A leucine partway along a helix, with a methionine one turn away and charged side chains nearby, marked the middle of this site. The target was a DUF433 domain-containing protein from unclassified Armatimonadota, and the binder was a nanobody. All structures and binding effects here were predicted by computation, not measured at the bench.

Target sequence: MTIPVELQKVLSIDEEVMHGKVCFTGTRVPVTVFFDNLADGMGAAEFLEEYPTVTEHQLNVVLKWTMSQAERSLGLEFAS

Starting nanobody: EVQLVESGGGLVQAGGSLRLSCVASGIDLSRFLTAWYRQPPGNERDWVATIIDDETYYADSVKGRFTVSRDNAKNTLYLQMNSLEPEDTATYYCWDLYYGIWGQGTLVTVSS

Computed backbone of the complex, before any changes:
């Protein structure tokens, strides 16, 4: 599994962490947990309070990459 | 208290233009991702445009016609809508990712 070069400083894969899920670097928090919380109506502020090892910078890098790749479909998932 | 208030909607003829505003209070719009969504009558809410760190992204259906921008001094998000089509008829909503909040919406009606 390959993490895009733009994301390699903010996302990591380690088979010893969360069964090899893609996590925010230096944390045990899968990136999918962030998007799942957004889909449930939780904002980034509440997410960062619940998962304080994740930083705003890490979220912003992921969000920018997501918008550039998905070009709009992921934007719809952010708000639903 | 965090609040988003949209304005600028109204009735416009096809081919016309409108500029929508979203004024935020209790939150700094420049801090995180903010976006415009729209809900056509009887349909689901659709993504329109996003701005994050001054980078802008658009749904294919509005690309080239709509421009999202932000005035950080006024804590205001804008949507400039040009070459409007009847399919653009919807209630337009401002959305902020940081608190996960929506404005109340502003109605845009485009007549043929």
């Amino acid at each position: 599994m390959t993490i895009p070069v733009e994301l390699q400083k903010v996302l990591s894969i380690d088979e010893e962490v969360m069964h090899g899920k893609v996590c925010f670097t230096g944390t045990r928090v899968p990136v999918t947990v962030f998007f799942d919380n957004l889909a449930d109506g939780m904002g980034a502020a509440e997410f960062l309070e619940e998962y304080p090892t994740v930083t705003e910078h890490q979220l912003n890098v992921v969000l920018k990459w997501t918008m550039s790749q998905a070009e709009r479909s992921l934007g719809l998932e952010f708000a639903s | 208290e965090v609040q988003l208030v949209e304005s600028g909607g109204g009735l416009v003829q096809a081919g016309g233009s409108l500029r929508l505003s979203c004024v935020a209070s209790g939150i700094d719009l420049s801090r995180f991702l903010t976006a415009w969504y729209r809900q056509p009558p009887g349909n689901e809410r659709d993504w329109v445009a996003t701005i994050i760190d001054d980078e802008t992204y658009y749904a294919d259906s509005v690309k080239g016609r709509f421009t999202v921008s932000r005035d950080n001094a006024k804590n205001t998000l804008y949507l400039q809508m040009n070459s409007l089509e009847p399919e653009d008829t919807a209630t337009y909503y401002c959305w902020d990712l940081y608190y996960g909040i929506w404005g109340q919406g502003t109605l845009v009606t485009v007549s043929s």

Numbering runs sequentially along each chain, without an antibody scheme. That leucine, target Leu63, initially lay against binder Phe32 and Leu33 in CDR1, Ile52 in CDR2 and Leu97 in CDR3. Each variant was built on and compared with the current lead, beginning with this design.

## Variant 1: Y57W

Y57W moved predicted binding upward. In CDR2, Tyr57 had rested against target Met67 and Ser68. Tryptophan kept the Met67 contact, reached target Lys64 and hydrogen-bonded to Ser68, while binder Arg31 gained a backbone hydrogen bond to target Asn60. The broader ring probably covered this helix better. The variant became the current lead.

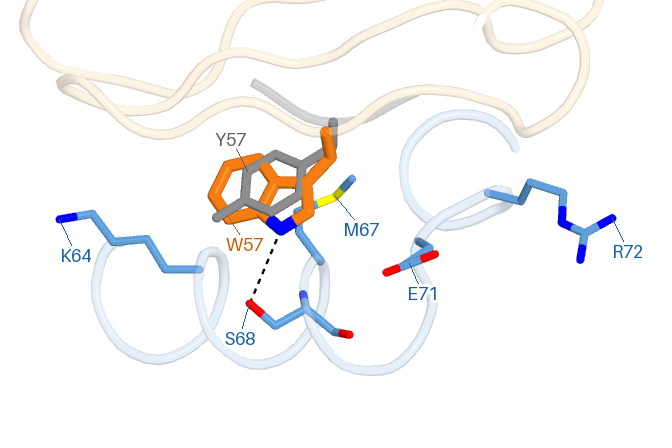
Y57W, with the old side chain in gray, the new one in orange, and target Lys64, Met67, Ser68, Glu71 and Arg72 in blue. Only one of the repeated predictions is pictured each time, with dashes for its possible hydrogen bonds; the discussion ignores those that don't recur across predictions.

## Variant 2: F32E

Per the model, F32E probably impaired recognition severely. The CDR1 phenylalanine had nestled among target Ala44, Glu56, Leu59 and Leu63. With glutamate, the nanobody could not be placed reliably, so there were no new contacts to interpret. A negative charge between leucines and beside another carboxylate was presumably costly. Phe32 stayed.

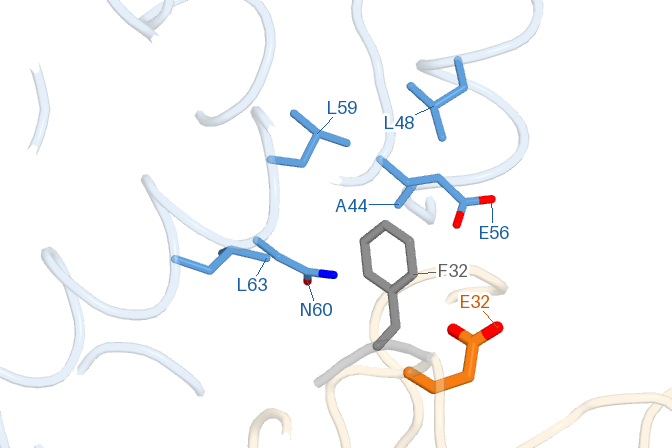
F32E laid onto the earlier design's pose, near target Ala44, Glu56, Leu59 and Leu63.

## Variant 3: Y98R

Mutant Y98R had greatly diminished predicted binding and was dropped. In CDR3, Tyr98 had touched target Ala44 and Ala45 and formed main-chain hydrogen bonds with them. Arginine kept those bonds and made a salt bridge to target Glu56, but gave up the packing against Ala44. Binder Arg31 lost its own bridge to Glu56, and binder Tyr37 lost contact with target Gly75. The new charge pair seemed merely to replace an existing one.

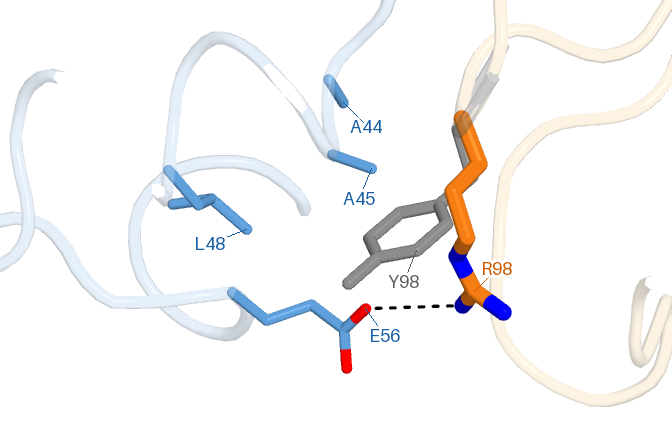
Y98R beside target Ala44, Ala45, Leu48 and Glu56.

## Variant 4: Y58K

With Y58K engineered in, the target was predicted to find the nanobody an essentially unchanged partner. This CDR2 tyrosine had only grazed target Glu71, and lysine found no lasting contact. Binder Tyr37 and Trp47 came away from target Leu76 without evident cost. The current lead was retained.

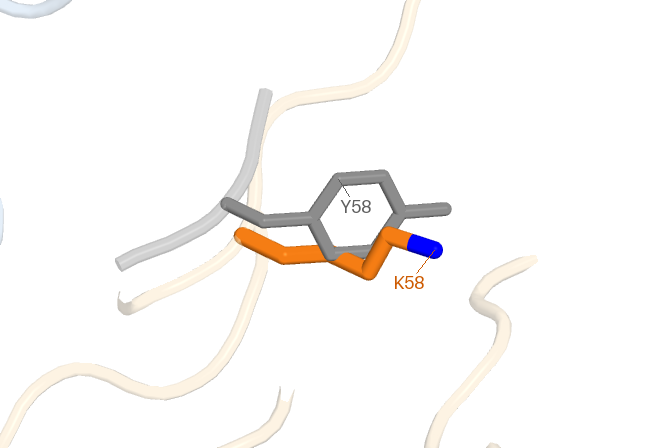
Y58K, with no target residue close enough to be drawn.

## Variant 5: A59N

A59N shifted computed binding in neither direction. Alanine and asparagine alike just brushed target Arg72, suggesting that this CDR2 position was too peripheral for the swap to matter. It was not carried forward.

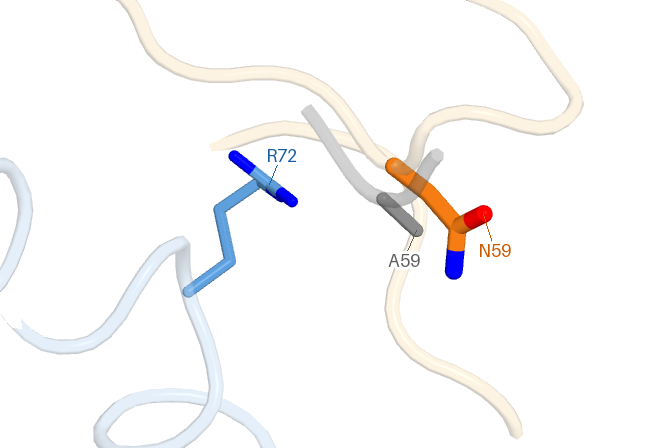
A59N near target Arg72.

## Variant 6: W57I

According to the model, W57I probably weakened recognition. Isoleucine still met target Met67, but lacked tryptophan's contact with Lys64 and its hydrogen bond to Ser68. The salt bridge from binder Glu55 to Lys64 also went, along with some framework packing. Taken with the tyrosine comparison, this suggested that the indole's size and hydrogen-bond donor mattered beyond simple greasiness. Trp57 stayed.

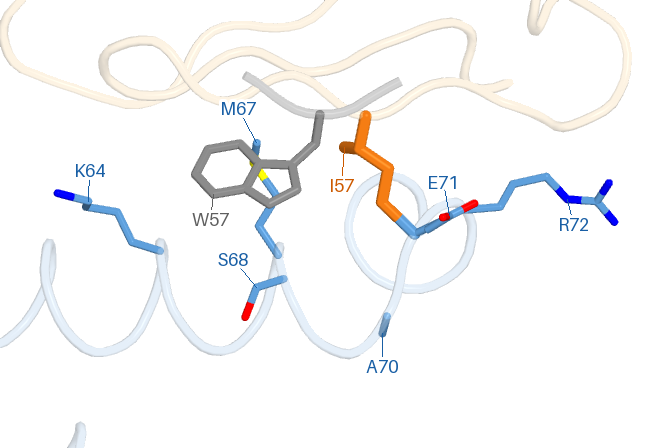
W57I alongside target Lys64, Met67, Ser68 and Glu71.

## Variant 7: F32Q

For mutant F32Q, predicted binding was sharply diminished. No dependable arrangement of the complex emerged once the CDR1 ring against target Ala44, Glu56, Leu59 and Leu63 was gone. Glutamine is neutral, so charge alone could not account for both results at this position. Losing a large nonpolar side chain from a hydrophobic patch was the likelier common cause, and Phe32 was kept.

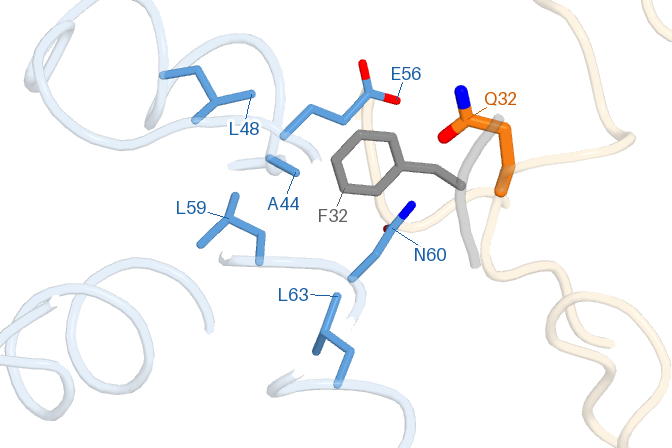
F32Q among target Ala44, Leu48, Glu56, Leu59, Asn60 and Leu63.

## Variant 8: I52H

Introducing I52H made the nanobody a looser partner in the prediction. Ile52 in CDR2 had leaned on target Leu63 and Lys64. Histidine kept Lys64 and hydrogen-bonded to target Asn60, but left Leu63. Nearby, binder Trp57 traded its hydrogen bond to target Ser68 for simple packing, and binder Asp53 stopped packing against Lys64. The new polar bond apparently did not repay these losses, so isoleucine remained.

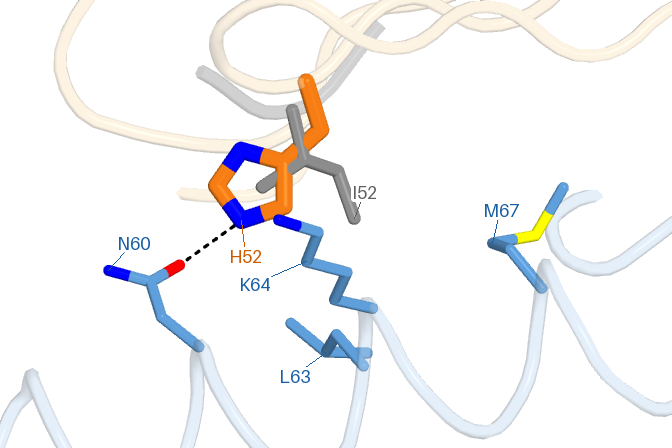
I52H facing target Asn60, Leu63, Lys64 and Met67.

## Variant 9: L97Q

For L97Q, the direction of predicted binding was downward. The CDR3 main chain still hydrogen-bonded to target Ala44, but leucine's contacts with target Leu38 and Leu63 disappeared. Binder Tyr37 also lost hold of target Gly75 and Leu76. An amide was probably a poor match for a surface made of leucines, and the substitution was discarded.

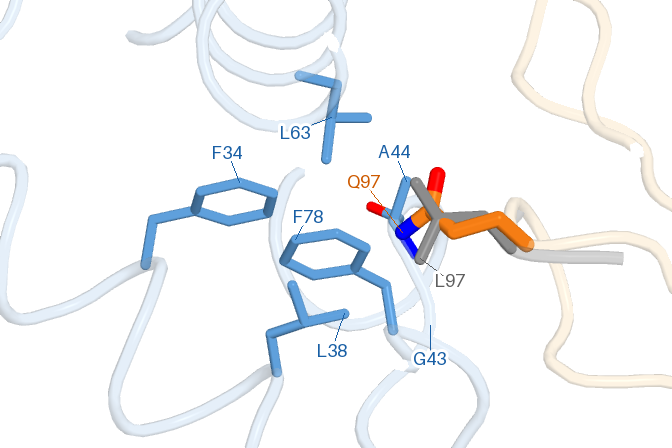
L97Q surrounded by target Phe34, Leu38, Ala44, Leu63 and Phe78.

## Variant 10: G100N

Per the model, G100N probably enhanced recognition. Gly100 in CDR3 had scarcely reached target Gly43, whereas asparagine hydrogen-bonded to the backbone of Gly41 in the same target loop. Glycines leave a loop's main chain accessible, which plausibly gave the new side chain its foothold. Binder Tyr37 lost Gly75 and Leu76 here too, so those target contacts were a poor guide to outcome. The current lead now carried Y57W+G100N.

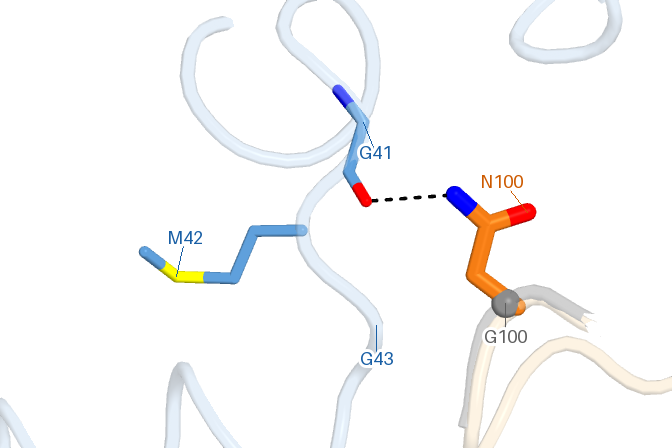
G100N next to target Gly41, Met42 and Gly43.

## Variant 11: L33G

Mutant L33G showed diminished binding in the calculation. Leu33 in CDR1 had touched target Leu63, and glycine made no consistent contact, although binder Tyr37 regained target Leu76. Removing the side chain probably left part of the hydrophobic center uncovered and may have loosened the loop. Leu33 stayed.

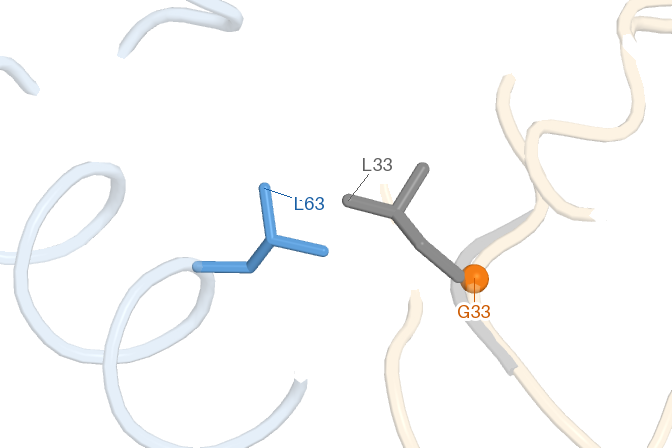
L33G opposite target Leu63.

## Variant 12: Y98L

With Y98L built in, the target was expected to find the nanobody a looser partner. Leucine preserved both the packing and the main-chain bonds with target Ala44 and Ala45. In the current lead, however, Tyr98 also hydrogen-bonded to target Glu56, which a leucine side chain cannot do. That loss was a plausible cause, and added framework contacts from Tyr37 and Trp47 did not rescue the variant. It was set aside.

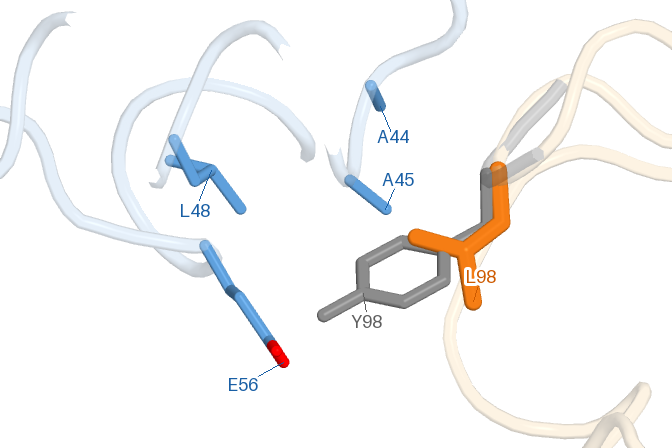
Y98L with target Ala44, Ala45, Leu48 and Glu56.

## Variant 13: L33D

L33D sent predicted binding steeply downward. With aspartate replacing the CDR1 leucine that had met target Leu63, the model gave no trustworthy binding geometry. Glycine had only removed a contact, whereas aspartate probably added the cost of stripping water from a charge against a nonpolar surface. The current lead stood.

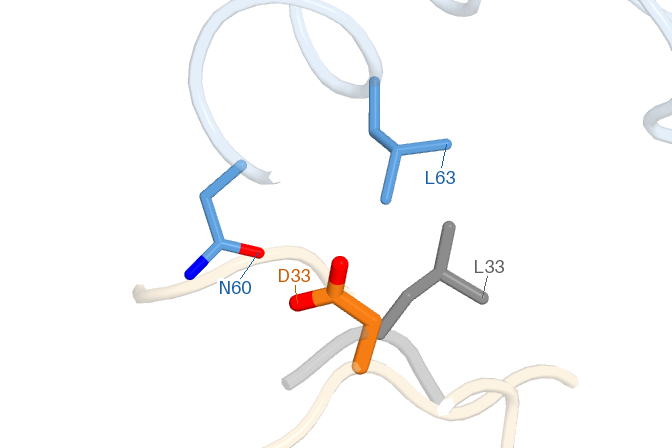
L33D laid onto the earlier design's pose, near target Asn60 and Leu63.

## Variant 14: R31S

By the model's account, R31S probably left recognition intact. Serine gave up the salt bridge from this CDR1 position to target Glu56 and made no stable contact of its own. Binder Tyr37 regained its hydrogen bond to target Gly75, and binder Trp47 reached target Ser73. Either the bridge was worth little or those gains offset it. With no advantage to the change, Arg31 remained.

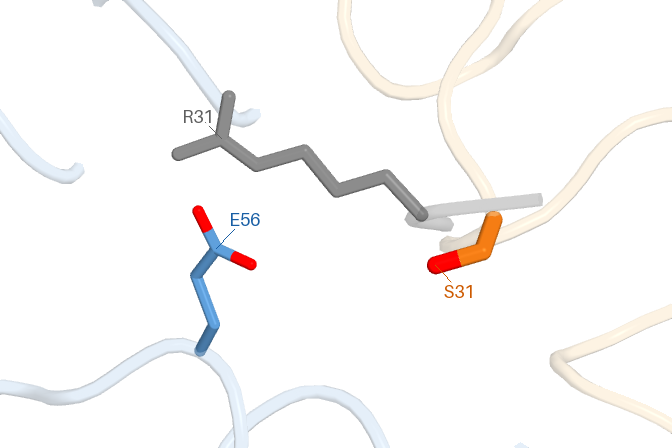
R31S near target Glu56.

## Variant 15: Y98R

Mutant Y98R, this time in the background containing Asn100, had diminished predicted binding. Arginine again kept the main-chain bonds and lost the packing against target Ala44, while a salt bridge replaced tyrosine's hydrogen bond to target Glu56. Nothing was lost elsewhere, so displacing binder Arg31 was unlikely to be the whole earlier explanation. The position seemed to prefer tyrosine's combination of packing and polar tip, and Tyr98 stayed.

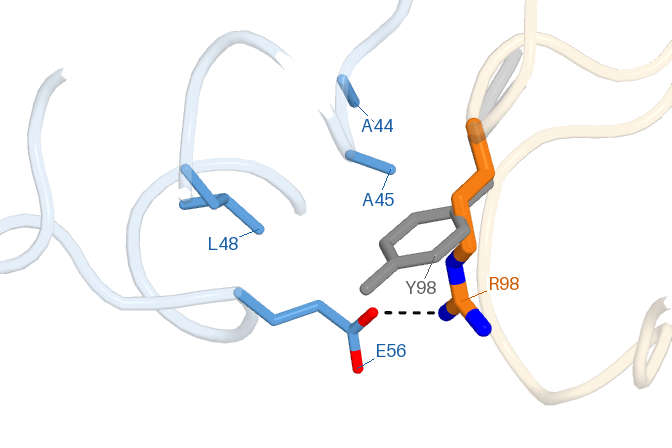
Y98R shown with target Ala44, Ala45, Leu48 and Glu56.

## Variant 16: N100F

Engineering in N100F gave the target a tighter predicted partner. Phenylalanine surrendered asparagine's hydrogen bond but spread across target Leu38, Gly41, Met42, Gly43 and Ala79. Elsewhere in CDR3, Trp95 gained packing against target Leu38, and Leu97 against target Ala44. Filling this largely nonpolar space apparently outweighed the polar bond, and the substitution was kept.

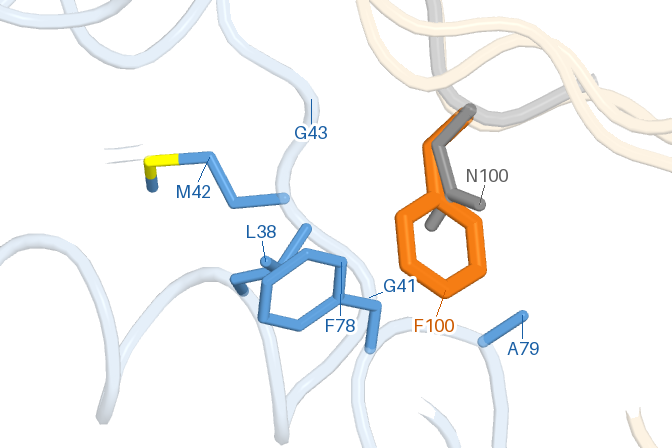
N100F among target Leu38, Gly41, Met42, Gly43, Phe78 and Ala79.

## The resulting design and what the target favored

The best design overall was Y57W+G100F relative to the start. Its predicted binding was far better than the starting nanobody's, though confidence in the modelled interface was only moderate.

Final nanobody: EVQLVESGGGLVQAGGSLRLSCVASGIDLSRFLTAWYRQPPGNERDWVATIIDDETWYADSVKGRFTVSRDNAKNTLYLQMNSLEPEDTATYYCWDLYYFIWGQGTLVTVSS

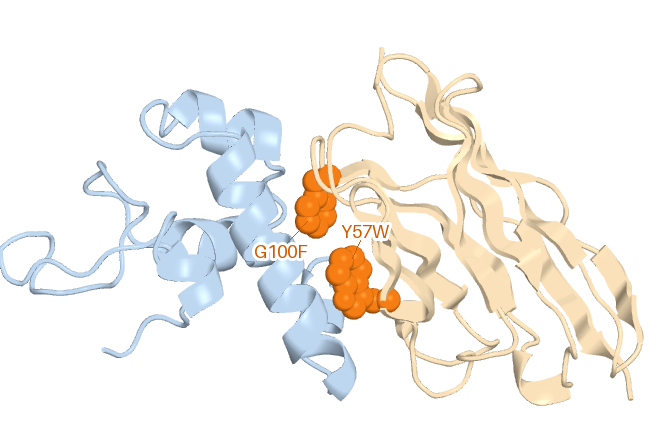
The whole final complex, with the target pale blue, the binder pale orange, and the changed side chains, Trp57 and Phe100, as orange spheres.

The predictions favored nonpolar cover over target Leu63, supplied by binder Phe32, Leu33, Ile52 and Leu97. Around that core they favored aromatics: Trp57 along target Lys64, Met67 and Ser68, Phe100 against target Leu38 and the Gly41 to Gly43 loop, and Tyr98 between target Ala44, Ala45 and Glu56. Binder positions 31, 58 and 59 tolerated the single substitution tried at each.

The changes to avoid, by these predictions, were polar or charged side chains in the core, above all at binder positions 32 and 33, along with trimming Leu33 or replacing the rings at 57 and 98. A new salt bridge or hydrogen bond did not pay when it came at the expense of existing hydrophobic packing.